The surface covered by this binder lay on a bacterial peroxidase, or one domain of it, where helices presented a mostly hydrophobic patch with polar and charged side chains around it.

Target sequence: MLEPRLAALLDYARKLTTSPSSCRREDVQSLRDAGATDSEIHALVQVAAYFNYINRVADALGVDAEPEHE

The starting point was a minibinder of 86 residues folded into four helices.

Starting sequence: DSGDSSSDFLIILIIGALIFTAIDSNPDGDPEVVEEALDEAEEIAEEAGSEKAKKFVAALKEEFEKNPHLGSKSLLRRMGKIALKL

In silico complex, binder last:
Amino acid sequence: MLEPRLAALLDYARKLTTSPSSCRREDVQSLRDAGATDSEIHALVQVAAYFNYINRVADALGVDAEPEHE
Amino acid sequence: DSGDSSSDFLIILIIGALIFTAIDSNPDGDPEVVEEALDEAEEIAEEAGSEKAKKFVAALKEEFEKNPHLGSKSLLRRMGKIALKL
Repeated sequence: MLEPRLAALLDYARKLTTSPSSCRREDVQSLRDAGATDSEIHALVQVAAYFNYINRVADALGVDAEPEHE
Repeated sequence: DSGDSSSDFLIILIIGALIFTAIDSNPDGDPEVVEEALDEAEEIAEEAGSEKAKKFVAALKEEFEKNPHLGSKSLLRRMGKIALKL
């Protein structure tokens, strides 16, 4: 069972993954109200953005082996 | 498998954020702070029943054994590489 803080962070992670353009400043305040620290919120944003970036790169180039540039 | 790929990914994001926060707040590289964060991450993975999250934590533990003073930006890159292999 996840703590309320972790459950809120999980919900925000879902939003960052599925609907990042819908993120609002009110979302951050809701996380603070649930007990998340600003450090945790910033870390989640950084990690989520990076993982979604690398996943997109991997999906686009994953099975496609491009020749090395010489 | 009863694990949803989306749930695994979200659990891994939370674990990554917690470890990143712990490392970013640990400038002296205190190994007890890192070990405590990794233990918490393992508990989260176990409670979620996520085999991929468990593997993610195990790989992070190995990274810190090799590089005890791993910085947060290097950690982020390594977490990404581990996650792609899951």

The binder's first helix supplied most of the interface. Its second helix met the target's N-terminal end, its third reached target Phe51, and its fourth lay against target Val47, Tyr50, Phe51 and Ile54. All structures, and all effects on binding, were computed rather than measured. Each design was made from the parent sequence, meaning the best one found up to that point.

The first design changed Leu18 to Val in the first helix, where the leucine only grazed target Arg5, Leu6 and Glu40. With this substitution, the binder was expected to bind about as tightly, and the parent sequence stood. Valine made no lasting contact, while binder Ile11 reached target Leu10 and binder Glu40 formed a salt bridge with target Arg5. The leucine's light contacts appeared dispensable.

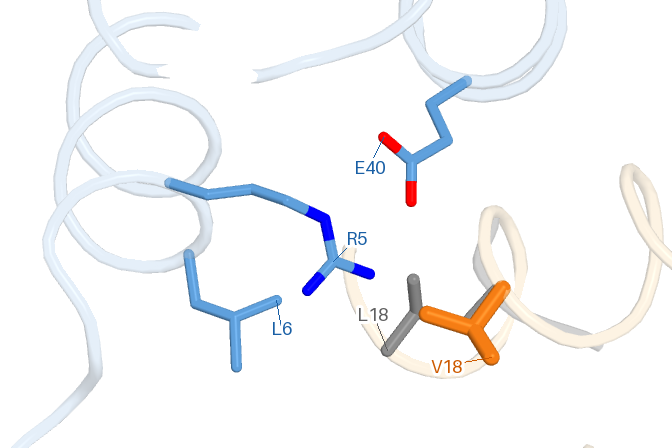
Leu18 to Val is shown with the old side chain gray, the new one orange, and target Arg5, Leu6 and Glu40 blue. Dashes in these pictures mark polar contacts in a single prediction; the text counts only contacts that most of the models share.

Binder Ala48, in the second helix, had no persistent contact with the target. Relative to the parent sequence, Ala48 to Leu made the predicted interaction stronger, and it was carried forward. The leucine reached target Leu2, although binder Leu10 lost contact with target Leu10. The longer side chain probably buried hydrophobic surface that alanine could not reach.

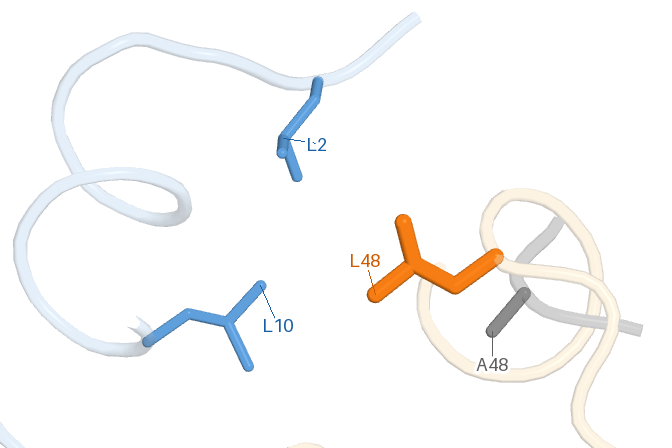
Ala48 to Leu is shown with target Leu2 and Leu10.

Binder Leu10 rested against target Ala13 and Arg14, and binder Ile44 against target Leu6. Leu10 to Phe and Ile44 to Met were evaluated together, and the result was a far looser predicted binder, so neither was kept. Both new residues preserved the old contacts, and the phenylalanine added target Leu10. The contacts did not explain the loss, nor could it be assigned to either substitution alone.

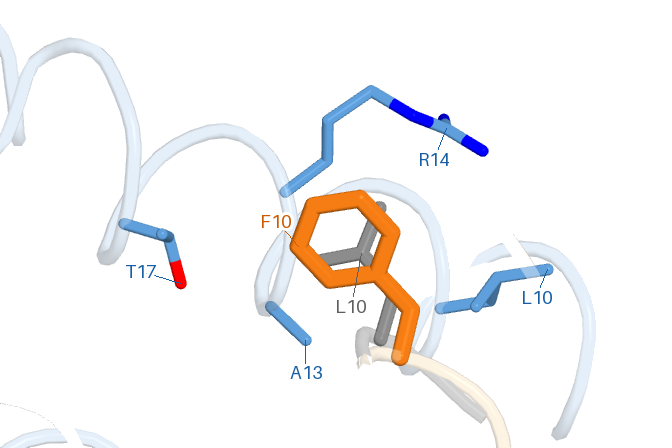
Leu10 to Phe is shown with target Leu10, Ala13, Arg14 and Thr17.

Ile14 to Tyr altered a first-helix residue that lay against target Leu9, Leu10 and Leu44. With tyrosine there, the binder was expected to bind much less tightly, and isoleucine stayed. The tyrosine hydrogen-bonded to target Arg5 and touched target Leu6, Leu9 and Leu10 but not Leu44, while binder Leu18 lost target Glu40. In this background, the new contacts apparently failed to compensate for the disturbed packing.

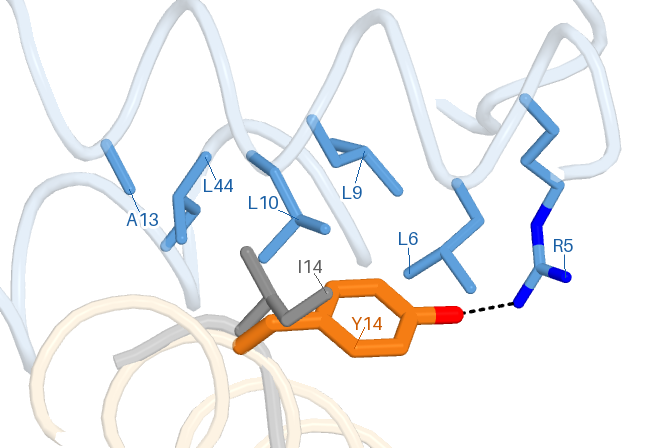
Ile14 to Tyr is shown with target Arg5, Leu6, Leu9, Leu10 and Leu44.

In the binder's third helix, Phe56 met the ring of target Phe51. Phe56 to Leu made the modelled interaction weaker than that of the parent sequence and was discarded. Leucine held no stable contact with the target, suggesting that the aromatic ring provided the reach needed from this helix.

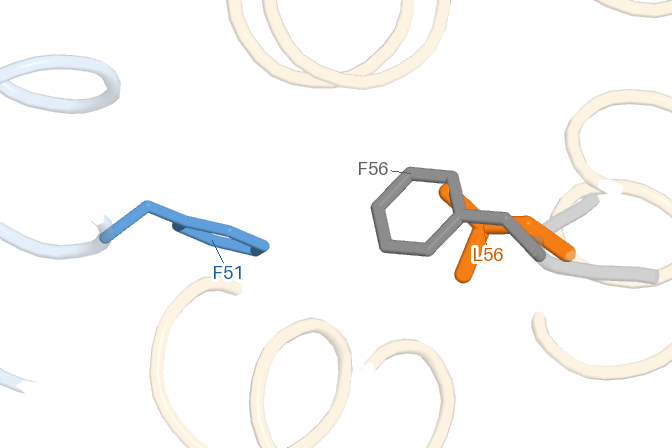
Phe56 to Leu is shown with target Phe51.

Binder Leu84, in the fourth helix, leaned on target Ile54. When Leu84 to Lys was evaluated, the result was predicted to be about as tight a binder as the parent sequence, which was retained. Lysine found no regular partner on the target, so the leucine's contact probably contributed little.

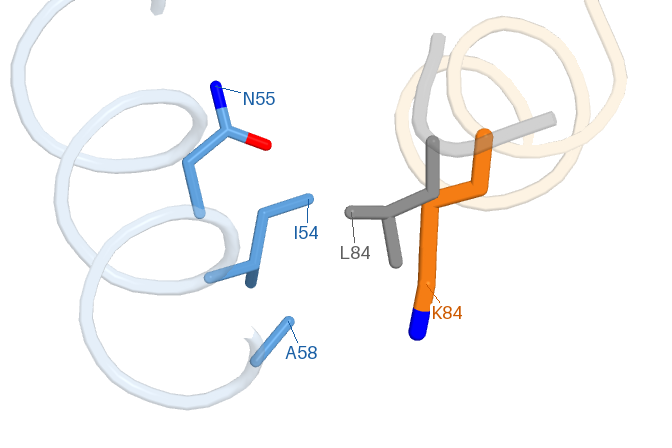
Leu84 to Lys is shown with target Ile54, Asn55 and Ala58.

In the same helix, binder Arg77 brushed target Tyr50. With Arg77 to Leu, the binder was expected to bind roughly as tightly, and arginine remained. Leucine did pack against the tyrosine, which showed that a closer hydrophobic contact need not improve the prediction.

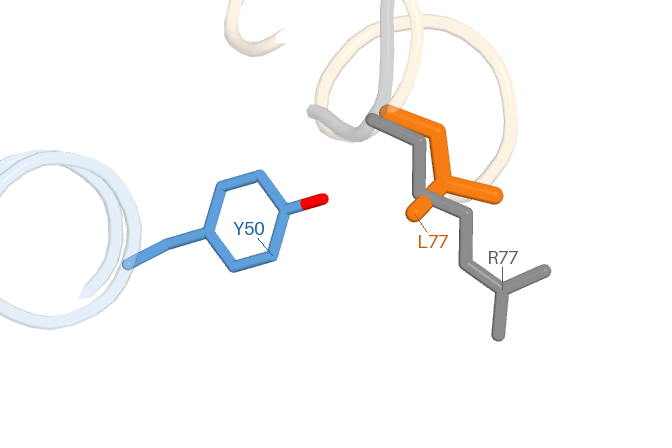
Arg77 to Leu is shown with target Tyr50.

Binder Leu13, in the first helix, sat among target Ala13, Val47, Ala48 and Phe51. Relative to the parent sequence, Leu13 to Ile strengthened the computed interaction, and it joined Leu48 in the new parent. Isoleucine touched the same residues, while binder Leu18 lost target Glu40. The contacts offered no clear explanation, though branching nearer the backbone may have fitted this hydrophobic site better.

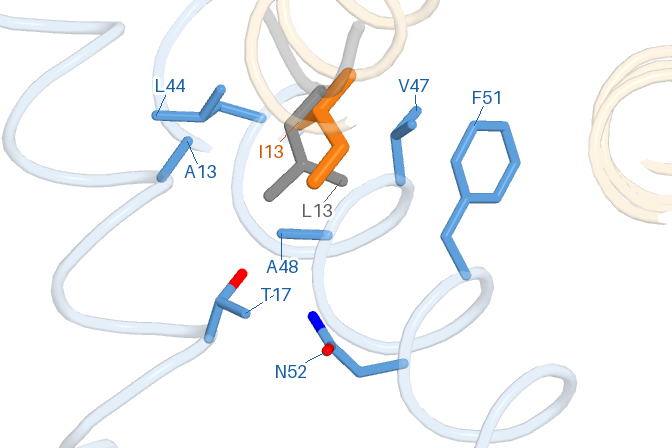
Leu13 to Ile is shown with target Ala13, Val47, Ala48 and Phe51.

In this parent, binder Ile14 touched target Leu9 and Leu10. Ile14 to Tyr was evaluated again, and the result was a predicted binder about as tight as the parent sequence, so it was not adopted. Tyrosine hydrogen-bonded to target Arg5 and lay against target Leu6 and Leu9, while binder Ile13 picked up target Leu44. That neighbouring isoleucine may have made a previously costly substitution tolerable.

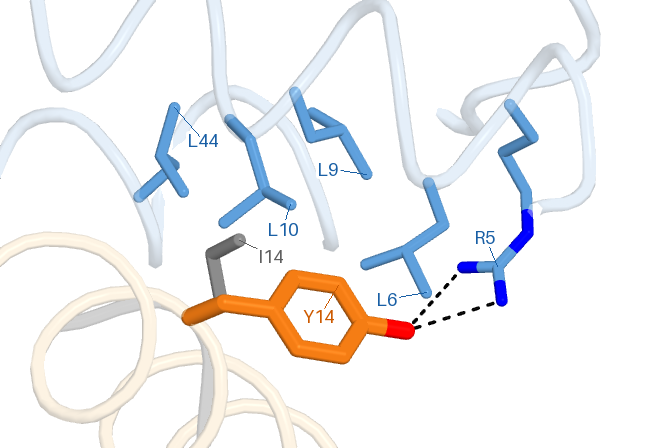
Ile14 to Tyr is shown with target Arg5, Leu6, Leu9, Leu10 and Leu44.

Further along the first helix, binder Ala17 set its methyl group against target Ala43 and Leu44. With Ala17 to Ile, the binder was expected to bind far less tightly, and alanine was kept. Isoleucine had the same partners, and binder Phe20 gained target His42. No lost contact accounted for the result, but the branched side chain may have fitted awkwardly against the target helix.

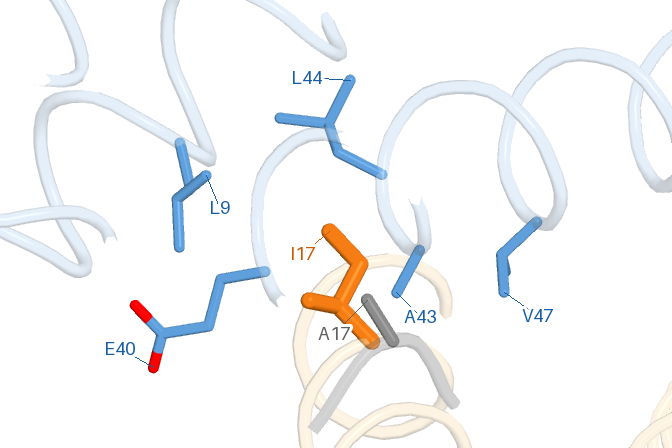
Ala17 to Ile is shown with target Leu9, Glu40, Ala43 and Leu44.

Ala17 to Leu placed a different shape at the same site beside target Ala43 and Leu44. It made the predicted interaction much weaker than that of the parent sequence and was rejected. Leucine added target Leu9 and Glu40, but binder Ala83 came away from target Phe51. Accommodating the leucine may have unsettled packing elsewhere.

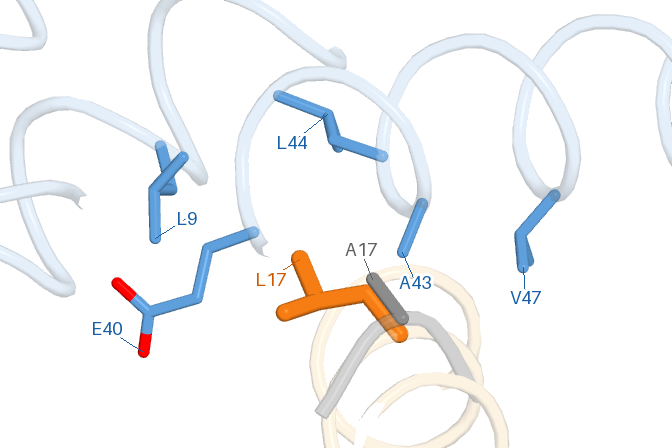
Ala17 to Leu is shown with target Leu9, Glu40, Ala43 and Leu44.

Binder Arg77 and Lys85 made only glancing contact with target Tyr50 and Glu66, respectively. Arg77 to Lys and Lys85 to Arg were evaluated as a pair, giving a modelled binder about as tight as the parent sequence, which stood. Lys77 still skimmed the tyrosine, Arg85 had no lasting partner, and binder Leu18 regained target Glu40. Both exchanges preserved charge at marginal positions, which probably limited their effect.

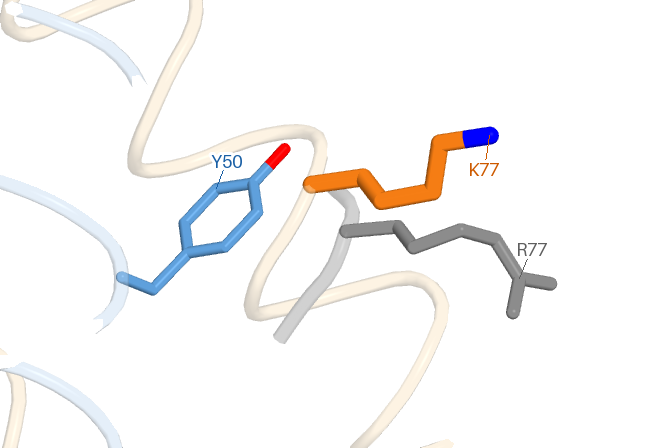
Arg77 to Lys is shown with target Tyr50.

Binder Phe20, in the first helix, covered target Ala43, Gln46 and Val47. With Phe20 to Tyr, the binder was expected to bind about as tightly, and phenylalanine stayed. The new ring covered the same residues, and its hydroxyl apparently added nothing useful.

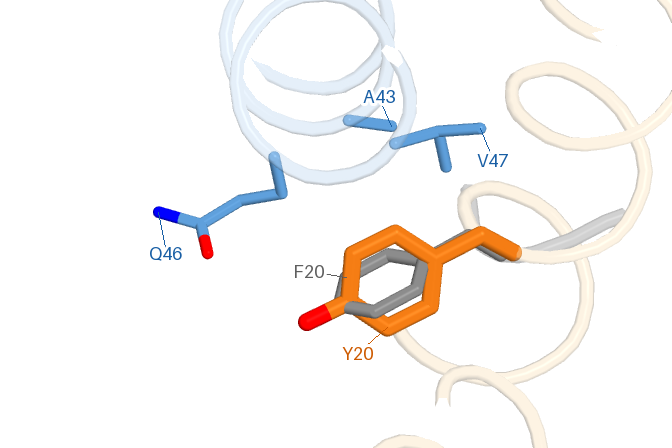
Phe20 to Tyr is shown with target Ala43, Gln46 and Val47.

Asp1 to Asn and Ser6 to Glu changed the binder's N-terminal loop and first helix, where neither old residue touched the target consistently. Relative to the parent sequence, the pair made the predicted interaction stronger, and both were carried forward. Asn1 remained free of the target, while Glu6 lightly touched target Arg14 and Thr18. Binder Leu18 regained target Glu40, and binder Thr21 hydrogen-bonded to the backbone of target Ser39. Attraction between the glutamate and arginine was plausible, but neither substitution was tested alone.

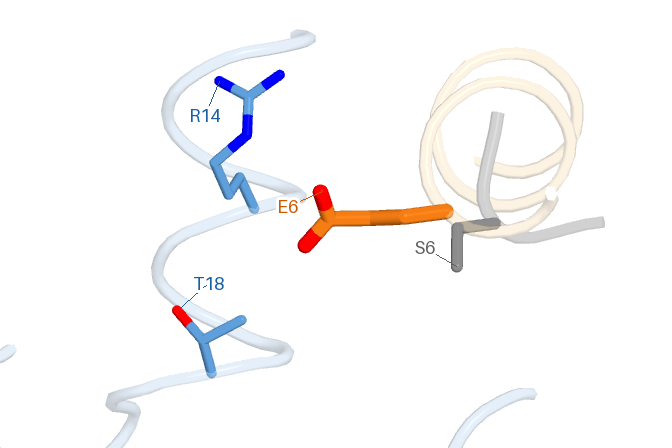
Ser6 to Glu is shown with target Arg14 and Thr18.

Phe20 to Tyr was then evaluated in the new parent, where the phenylalanine still covered target Ala43, Gln46 and Val47. The result was predicted to be about as tight a binder as the parent sequence and was not kept. Tyrosine retained target Ala43 and Val47 but not Gln46, suggesting that either aromatic ring could serve here.

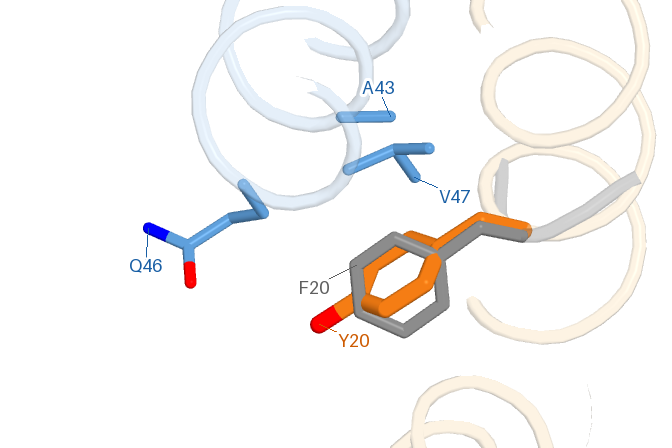
Phe20 to Tyr is shown with target Ala43, Gln46 and Val47.

Binder Phe56 and Met79 both pressed against target Phe51. With Phe56 to Leu and Met79 to Glu, the binder was expected to bind less tightly, and both were dropped. Glu79 still touched target Phe51, but Leu56 did not, and binder Leu76 gained that contact as binder Ala83 lost it. Binder Ile13 also gained target Val47, and binder Leu18 lost target Glu40. A carboxylate beside a nonpolar ring could be unfavorable, but Phe56 to Leu had already been detrimental alone, leaving the glutamate's share unknown.

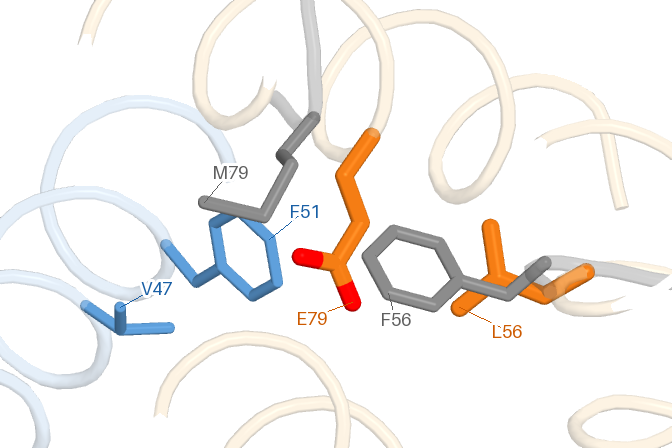
Met79 to Glu and Phe56 to Leu are shown with target Val47 and Phe51.

Ala17 to Phe replaced the methyl group facing target Ala43 and Leu44 with an aromatic side chain. The computed interaction was neither appreciably stronger nor weaker than that of the parent sequence, and alanine remained. The ring kept both partners and added target Leu6, Leu9 and Glu40, while binder Phe9 reached target Asn55 and binder Ile44 reached target Leu2. However, binder Thr21 lost its packing and hydrogen bond with target Ser39, binder Leu18 lost target Glu40, and binder Glu40 approached the like-charged target Glu3. The flat ring's broad contacts may have offset these costs, so size alone did not explain this position.

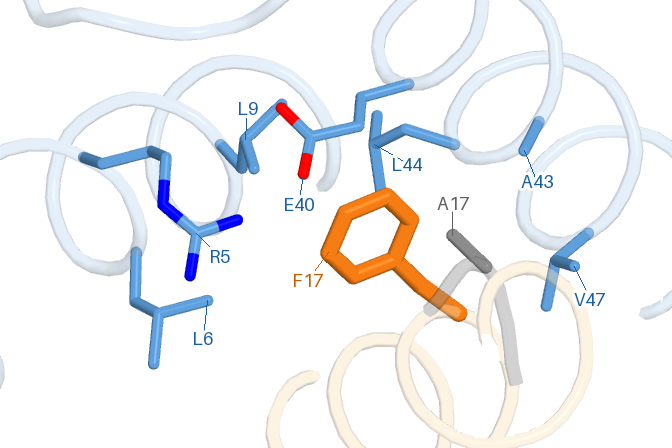
Ala17 to Phe is shown with target Leu6, Leu9, Glu40, Ala43 and Leu44.

Binder Ala83, in the fourth helix, abutted target Phe51. Ala83 to Asn was evaluated and gave a predicted binder about as tight as the parent sequence, which was retained. Asparagine kept the contact and hydrogen-bonded to target Asn55, while binder Ile13 gained target Val47. The hydrogen bond may only have repaid the cost of removing water from the amide.

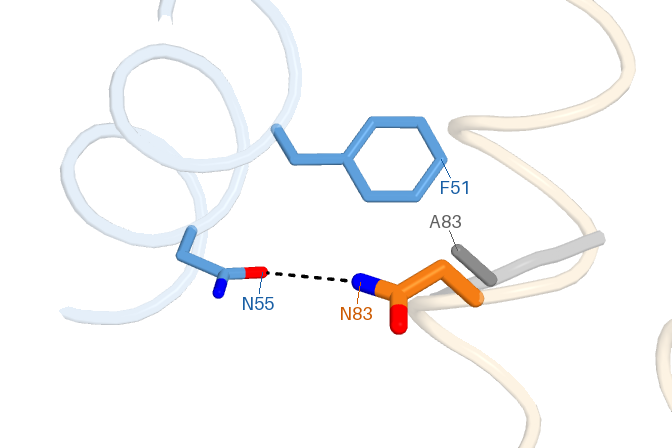
Ala83 to Asn is shown with target Phe51 and Asn55.

Binder Ile14 still rested on target Leu9 and Leu10. With Ile14 to Val, the binder was expected to bind more tightly, and the substitution was adopted. Valine kept both partners, although binder Leu10 lost target Leu10 and binder Phe20 lost target Val47. The contacts did not explain the gain, but the shorter side chain may have let the helix settle more easily.

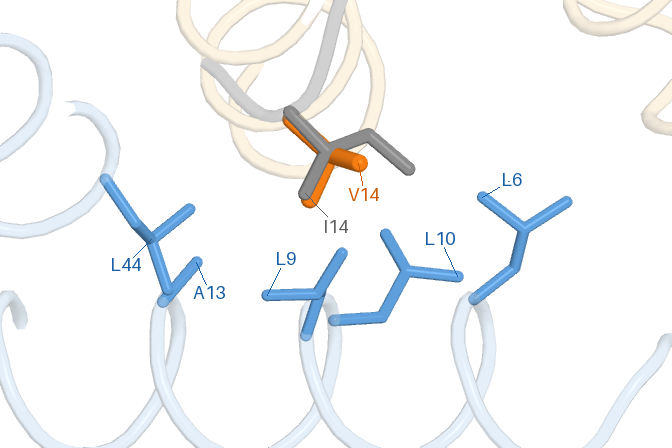
Ile14 to Val is shown with target Leu6, Leu9, Leu10 and Leu44.

That design was the best overall. It carried Asp1 to Asn, Ser6 to Glu, Leu13 to Ile, Ile14 to Val and Ala48 to Leu, and it was predicted to bind far better than the starting sequence, through a confidently modelled interface.

Final sequence: NSGDSESDFLIIIVIGALIFTAIDSNPDGDPEVVEEALDEAEEIAEELGSEKAKKFVAALKEEFEKNPHLGSKSLLRRMGKIALKL

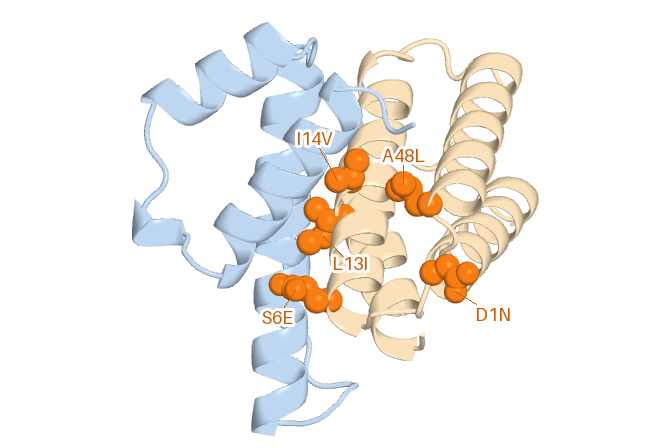
The final complex is shown with the target pale blue, the binder pale orange, and side chains that differ from the start as orange spheres.

The predictions favored a binder that laid a closely fitted hydrophobic helix across the target. Binder position 13 did best with isoleucine, facing target Ala13, Ala48 and Phe51, and position 14 with valine, facing target Leu9 and Leu10. Alanine suited binder position 17, where phenylalanine was also tolerated, and either phenylalanine or tyrosine served at position 20. Target Phe51 was enclosed by binder Phe9, Ile12, Ile13, Phe56, Met79 and Ala83, with the aromatic ring preferred to leucine at position 56. At the margins, the predictions favored leucine at binder position 48, reaching target Leu2, and the pairing of binder Asn1 with Glu6, the latter near target Arg14.

They disfavored isoleucine or leucine at binder position 17, the combination of binder Phe10 and Met44, and tyrosine at position 14 while position 13 was leucine. The substitutions tried at binder positions 18, 77, 83, 84 and 85 made little difference. On this surface, side-chain shape and neighbouring residues appeared to matter more to predicted binding than simply adding contacts.